The target is malonate decarboxylase acyl carrier protein.

Target sequence: MEILNFEFPSSKVKARRAHVGVVGSGDLEILMEPSVDGETRVTIQTSVTGFVDTWKAVIERFLQQHPEAANIEIHDFGATPGTVALRLQQAVEVSKS

Starting minibinder: GNPNADLTAPASPEETKSHIKYVKKNLGFDPTDKKQVAKMTHKEYAKLTPEQQRAYLDILDKL

Structure prediction before any mutation:
């Protein structure tokens, strides 16, 4: 098990709350909450080790499209990069409703 | 900037076409098919060149 922490600059607009995903093999859970201090923070607890650069790449691309200030917590149970990207997009969709 | 840090830039149409062909031929799945997105493992993604990684991520954004 590996814990990753990333910090990124954000826009001044706060993200909206979302909670998506499931605890299950090959999937992940995402909690996204507004950040109040102008930074986006991503904490990832993953069952797969050694792919920090992959996580960073997927997250950076997501945040370029969604720069709102957020605290994002991810619990990963072996999701592949495509599943991570889809769950992040789902979190955005949920946050808008 | 660091080229790896700039994986957020859009892929060219040529990069995208080349990556789709590569994945279908060498990995046996269609990266543009939403039902097959779980098939690109972390290990296989990590083996891609930065150009291929950019193309793959760009495809995912458009699913």
């Amino acid at each position: 098990m590996e814990i990753l922490n990333f910090e990124f600059p954000s826009s001044k607009v706060k993200a909206r709350r979302a909670h998506v995903g499931v605890v299950g093999s090959g999937d992940l859970e995402i909690l996204m909450e507004p950040s109040v201090d102008g930074e986006t923070r991503v904490t990832i607890q993953t069952s797969v080790t050694g792919f920090v650069d992959t996580w960073k790449a997927v997250i950076e691309r997501f945040l370029q499209q969604h720069p709102e200030a957020a605290n994002i917590e991810i619990h990963d149970f072996g999701a592949t990069p495509g599943t991570v990207a889809l769950r992040l997009q789902q979190a955005v969709e949920v946050s808008k409703s | 900037g660091n080229p790896n840090a700039d994986l957020t830039a859009p892929a060219s149409p040529e990069e995208t076409k080349s990556h789709i062909k590569y994945v279908k031929k060498n990995l046996g799945f269609d990266p543009t098919d939403k039902k097959q997105v779980a098939k690109m493992t972390h290990k296989e993604y990590a083996k891609l060149t930065p150009e291929q990684q950019r193309a793959y991520l760009d495809i995912l954004d458009k699913l």

All structures and binding changes described here are computed predictions, not experimental observations.

## Trial 1: Position 42

H42->F leaves the ranking essentially unchanged. In helix 3 of the binder, H42 lies against target F51 and P81 and hydrogen-bonds to the backbone of A79. Phenylalanine gives up that bond but spreads onto target T54, W55, A79 and T80, while binder V37 loses touch with target G82 and L86. The gains and losses may cancel. The starting sequence remains the working design.

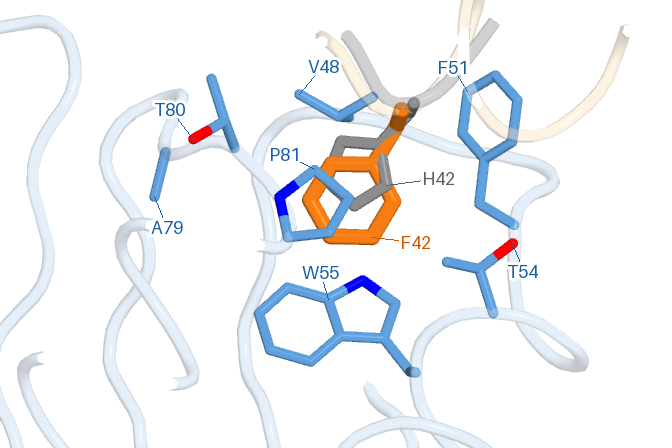
H42->F, with the old side chain in gray, the new one in orange, and target residues including F51, W55, A79 and P81 in blue. Dashes in these pictures mark polar contacts in a single prediction; the text follows the consensus of the predictions, so the two can differ.

## Trial 2: Positions 10 and 60

P10->I/L60->H ranks far worse, and the binder can no longer be placed reliably. In the working design, loop residue P10 only grazes target R61, whereas L60, in helix 4, covers target G82 and A85 and makes a backbone hydrogen bond to Q89. A polar histidine may suit that patch poorly, or losing proline may loosen the loop.

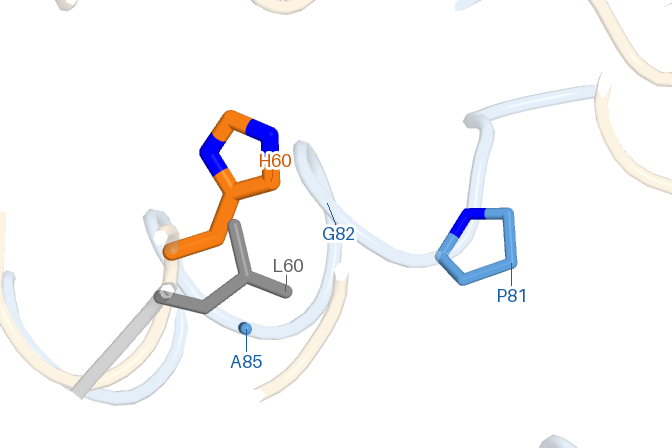
L60->H beside target P81, G82 and A85.

## Trial 3: Positions 37 and 45

V37->A/Y45->F is predicted to diminish binding. In helix 3, the new phenylalanine keeps the tyrosine's contacts with target T54 and P81, but alanine in the loop lacks valine's hold on target G82 and L86. Among other losses, binder A9 drops its backbone hydrogen bond to target R61. The shortened valine looks the likelier cause, though neither mutation is tested alone.

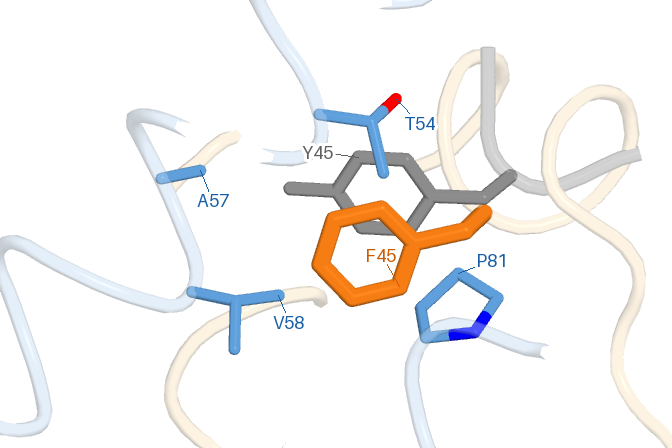
Y45->F with target T54, A57, V58 and P81.

## Trial 4: Positions 41 and 43

T41->I/K43->I is predicted to be severely damaging, leaving no trustworthy model of the complex. Loop residue T41 only brushes target T80 and P81, and K43, in helix 3, skims target F51, so their contacts hardly explain the drop. Threonine just ahead of a helix often caps it, and isoleucine might remove that support.

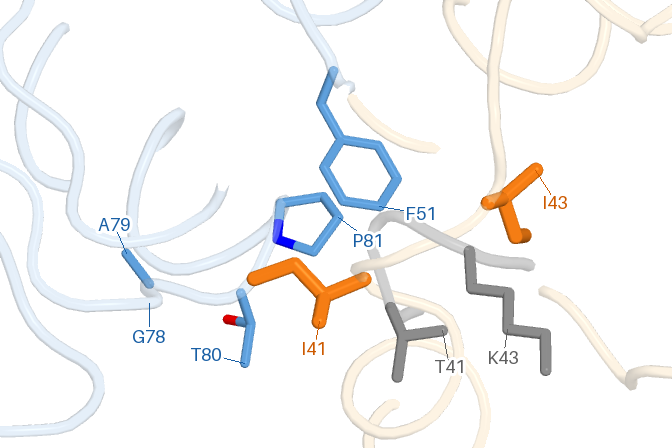
T41->I/K43->I near target F51, T80 and P81.

## Trial 5: Position 46

With A46->D, the design ranks worse. The alanine in helix 3 just reaches target F51, and aspartate makes fuller contact with it. Closer contact need not help: a carboxylate pressed against a phenyl ring probably sheds water without gaining a polar partner.

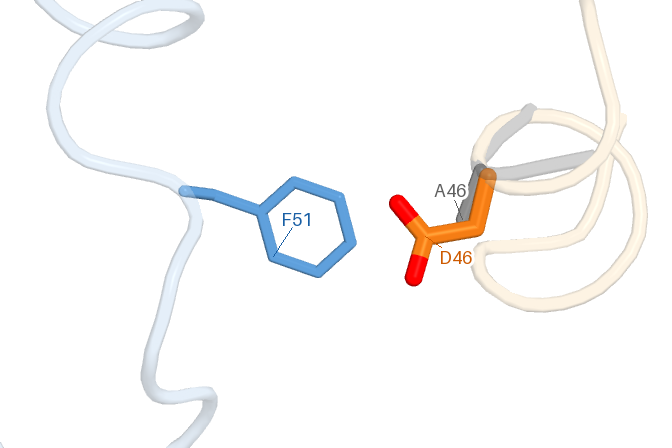
A46->D next to target F51, with the old binder superimposed on the new pose.

## Trial 6: Positions 41 and 43 again

T41->I/K43->V ranks far below the working design. The original residues make only glancing contacts, T41 with target T80 and P81 and K43 with target F51, yet the variant has no dependable binding mode. Suspicion falls on T41->I, shared with trial 4, but both variants also replace a helical lysine with a beta-branched residue, which could itself unsettle helix 3.

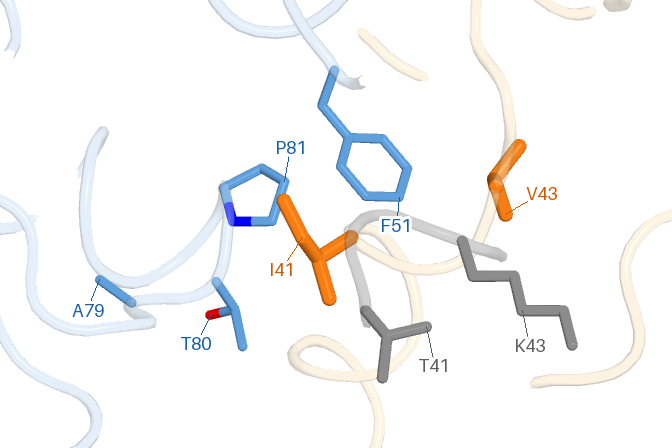
T41->I/K43->V alongside target F51, A79, T80 and P81.

## Trial 7: Position 45

Y45->D is predicted to bind far worse. The tyrosine rests on target T54 and P81; with aspartate, no convincing arrangement of the complex emerges. A short, charged side chain is presumably a poor substitute for a ring against proline and the threonine methyl group.

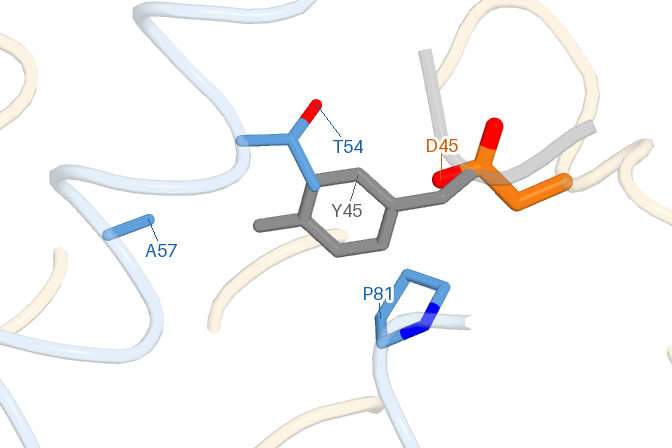
Y45->D with target T54, A57 and P81, the variant superimposed on the earlier design's pose.

## Trial 8: Positions 7 and 37

L7->Q/V37->S sharply diminishes predicted binding, and the binder's placement becomes uncertain. L7, in helix 1, hydrogen-bonds to target R61 through its backbone, which glutamine could in principle also do. Binder V37 leans on target G82 and L86, where serine would offer less nonpolar surface. Either loss of a hydrophobic side chain could be responsible.

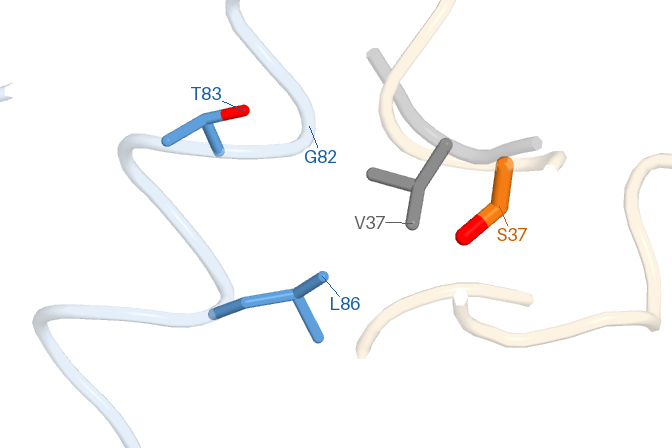
V37->S near target G82, T83 and L86.

## Trial 9: Position 45 again

Y45->A ranks worse. Alanine cannot maintain the tyrosine's contacts with target T54 and P81, although binder Y56 now meets that proline. The penalty is milder than with aspartate, suggesting that removing the ring has one cost and introducing a charge adds another.

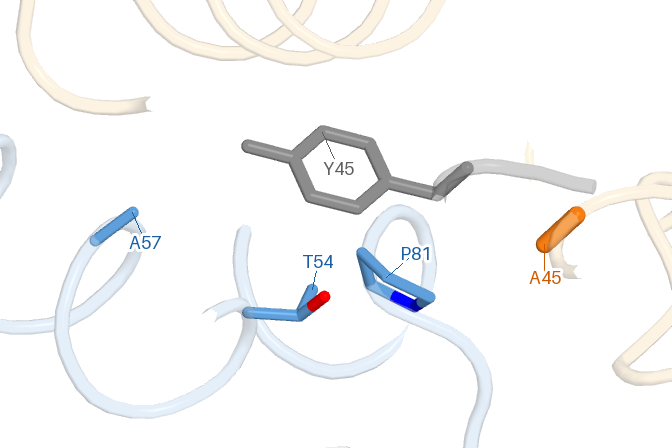
Y45->A opposite target T54, A57 and P81.

## Trial 10: Positions 45 and 61

Y45->F/D61->Y is predicted to be tolerated, ranking about level with the working design. Binder F45 retains target T54 and P81 and adds A57. In helix 4, replacing D61 removes a salt bridge to target R61, but the tyrosine lies along target R61, F62, A85 and Q89 and hydrogen-bonds to the V58 backbone. The added packing may offset both the missing salt bridge and the contacts that binder V37 loses. Neither mutation is carried forward from this trial.

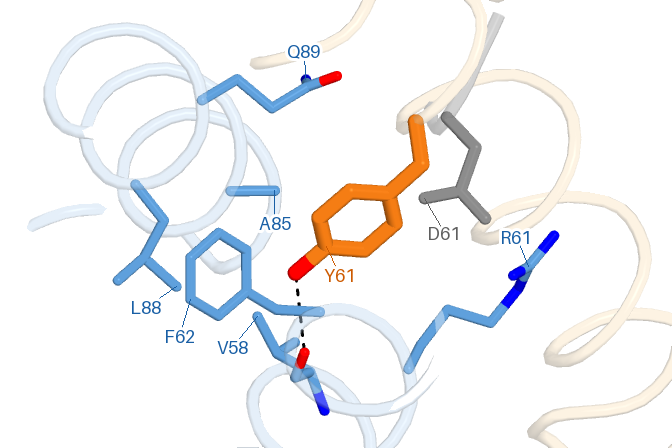
D61->Y among target V58, R61, F62, A85 and Q89.

## Trial 11: Position 37

V37->F is predicted to bind worse. The ring meets the same target residues as valine, G82 and L86, while binder K34 loses its contact with L86. Gains elsewhere, including a hydrogen bond from binder Y45 to target T54, do not compensate. Since the variants carrying alanine or serine also ranked lower, valine may be about the size this spot accommodates.

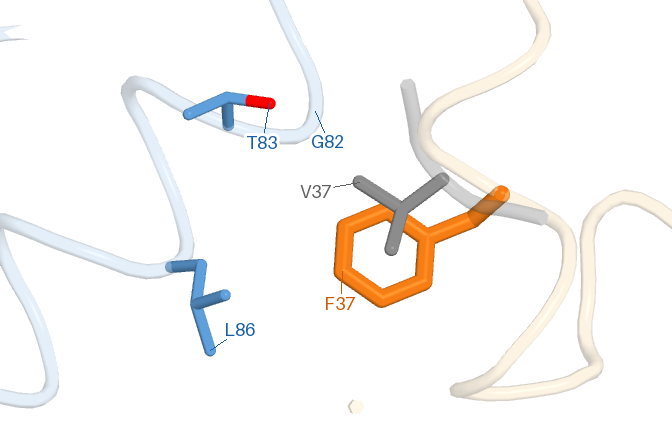
V37->F against target G82, T83 and L86.

## Trial 12: Positions 5 and 57

For A5->R/L57->Y, the ranking is far worse and the modelled complex is unreliable. A5, in helix 1, has no persistent contact with the target, while L57, in helix 4, lies against target R61. Tyrosine might crowd that arginine, or the added positive charge might be unfavorable; the two effects cannot be separated.

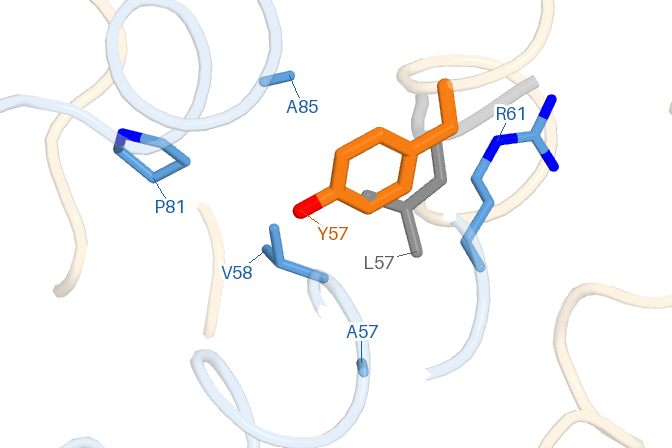
L57->Y with target A57, V58, R61, P81 and A85.

## Trial 13: Position 19

H19->V makes no appreciable difference to the ranking. Neither residue at this helix 2 position engages the target consistently, which probably explains the tolerance. New contacts appear elsewhere, such as binder L7 with target D53 and binder T8 with target A57, but bring no net benefit. The working design is still the starting sequence.

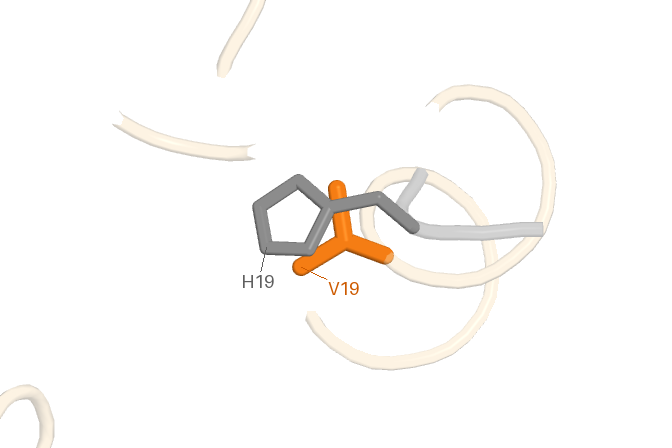
H19->V, with no target residue near enough to be drawn.

## Trial 14: Positions 38 and 45

A38->D/Y45->F is predicted to be advantageous and becomes the working design. Binder F45 preserves the ring contacts with target T54 and P81, so the hydroxyl seems dispensable. In the loop, the backbone hydrogen bond to target T80 passes from binder A38 to V37, and the new D38 only skirts target T80 and T83. Aspartate may be well placed near the start of that target helix, where negative charge is often favorable, but neither mutation can be credited alone.

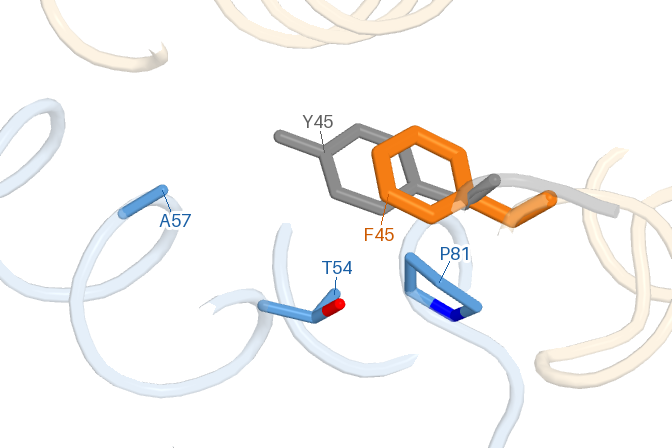
Y45->F beside target T54, A57 and P81.

## Trial 15: Position 42 again

H42->F, now made alongside D38 and F45, is predicted to boost binding and joins the working design. As before, phenylalanine trades the hydrogen bond to the target A79 backbone for a broad seat on target F51, T54, W55, A79, T80 and P81, this time reaching V84 too. Binder K43 also settles against target F51, though binder L60 loses its backbone bond to target Q89.

Unlike in trial 1, binder V37 keeps its contacts with target G82 and L86. Perhaps the mutations from trial 14 let the ring fit without displacing the loop, which would explain why the same substitution is neutral in one background and helpful in another.

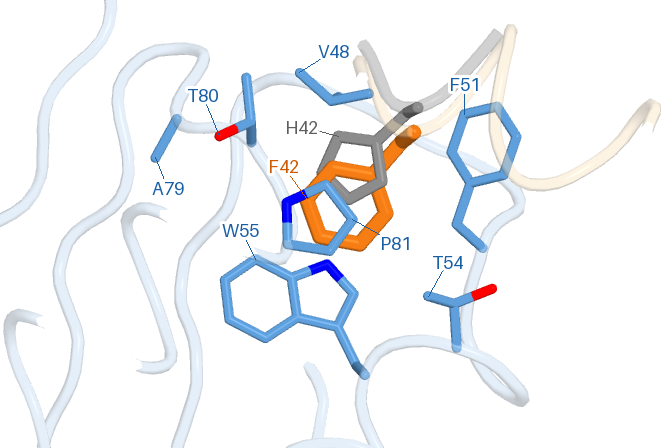
H42->F surrounded by target F51, T54, W55, A79, T80 and P81.

## Trial 16: Positions 8 and 42

T8->E/F42->L ranks far worse than the new working design. Leucine touches target V48, F51 and P81 but gives up the rest of the ring's contacts, including W55 and V84. In helix 1, residue 8 shifts from target E60 to Q64, and binder L7 and A9 lose their backbone bonds to target R61. Repulsion between the glutamates and an underfilled pocket are both plausible contributors.

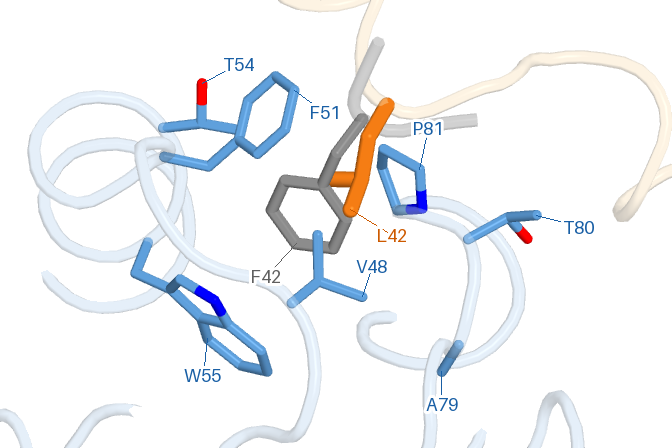
F42->L amid target V48, F51, W55 and P81.

## Trial 17: Positions 22 and 23

Y22->A/V23->I is predicted to be highly damaging. Neither helix 2 position has a lasting target contact before or after. Even so, binder L7 and A9 lose their backbone bonds to target R61 and binder T8 leaves target E60, while helices 3 and 4 pick up new contacts. The effect is presumably indirect, with altered packing inside the binder moving helix 1.

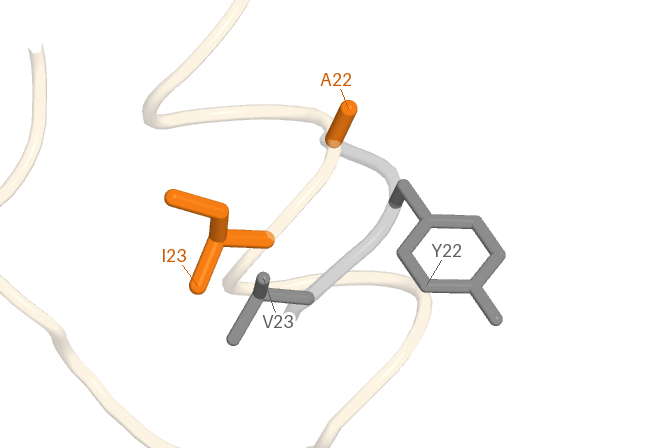
Y22->A/V23->I, with no target residue close enough to show.

## Trial 18: Positions 43 and 60

K43->F/L60->I is predicted to bind worse. Phenylalanine contacts target F51, as lysine already did. Isoleucine keeps target G82 but exchanges A85 for L86. Meanwhile, target R61 loses its hydrogen bond from binder A9 and its packing with binder D61, and binder T8 parts from target E60. The branched isoleucine may shift helix 4, though the phenylalanine could also contribute.

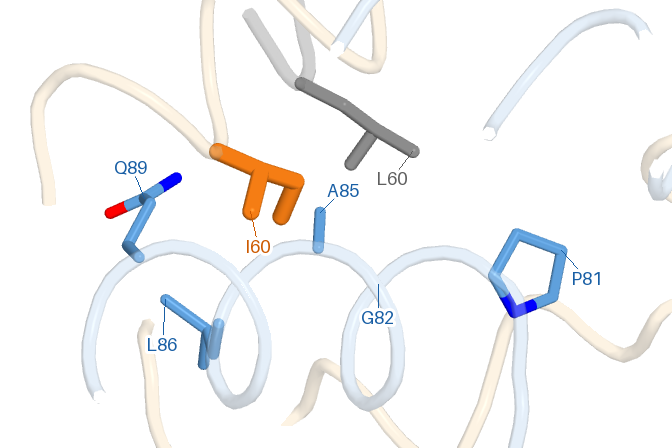
L60->I near target G82, A85, L86 and Q89.

## The final design

The best design overall carries A38->D/H42->F/Y45->F. It ranks far better than the start, and its interface is predicted with confidence.

Final sequence: GNPNADLTAPASPEETKSHIKYVKKNLGFDPTDKKQVDKMTFKEFAKLTPEQQRAYLDILDKL

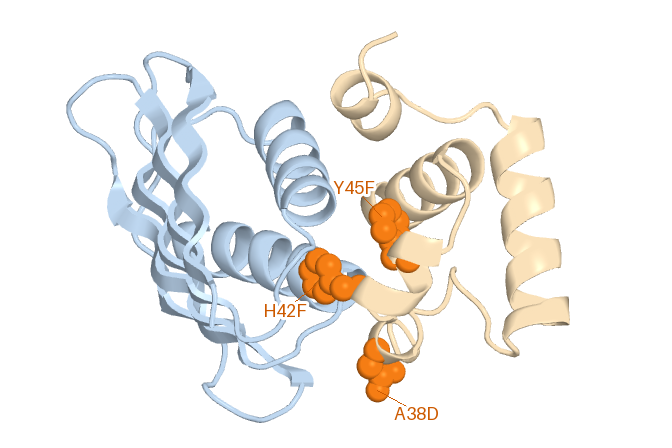
The whole final complex, with the target pale blue, the binder pale orange, and the side chains changed by A38->D/H42->F/Y45->F as orange spheres.

## What the target wants from a binder

The predictions favor aromatic rings on binder helix 3: phenylalanine at 42, in the pocket lined by target F51, W55, P81 and V84, and phenylalanine or tyrosine at 45, over target T54 and P81. The advantage of F42 appears only in the design already carrying D38 and F45. Medium-sized aliphatic residues are preferred nearby, with binder V37 and L60 together covering target G82, A85 and L86.

Target R61 is the other predicted anchor. The binder holds it through backbone hydrogen bonds from L7 and A9, packing from L57, and salt bridges from D58 and D61, although tyrosine at 61 is tolerated together with F45.

The predictions disfavor aspartate at binder positions 45 and 46, alanine at 45, and phenylalanine at 37. Paired mutations also suggest caution at binder T41 and K43, and at Y22 and V23, which make little or no contact but may keep the interface residues in position.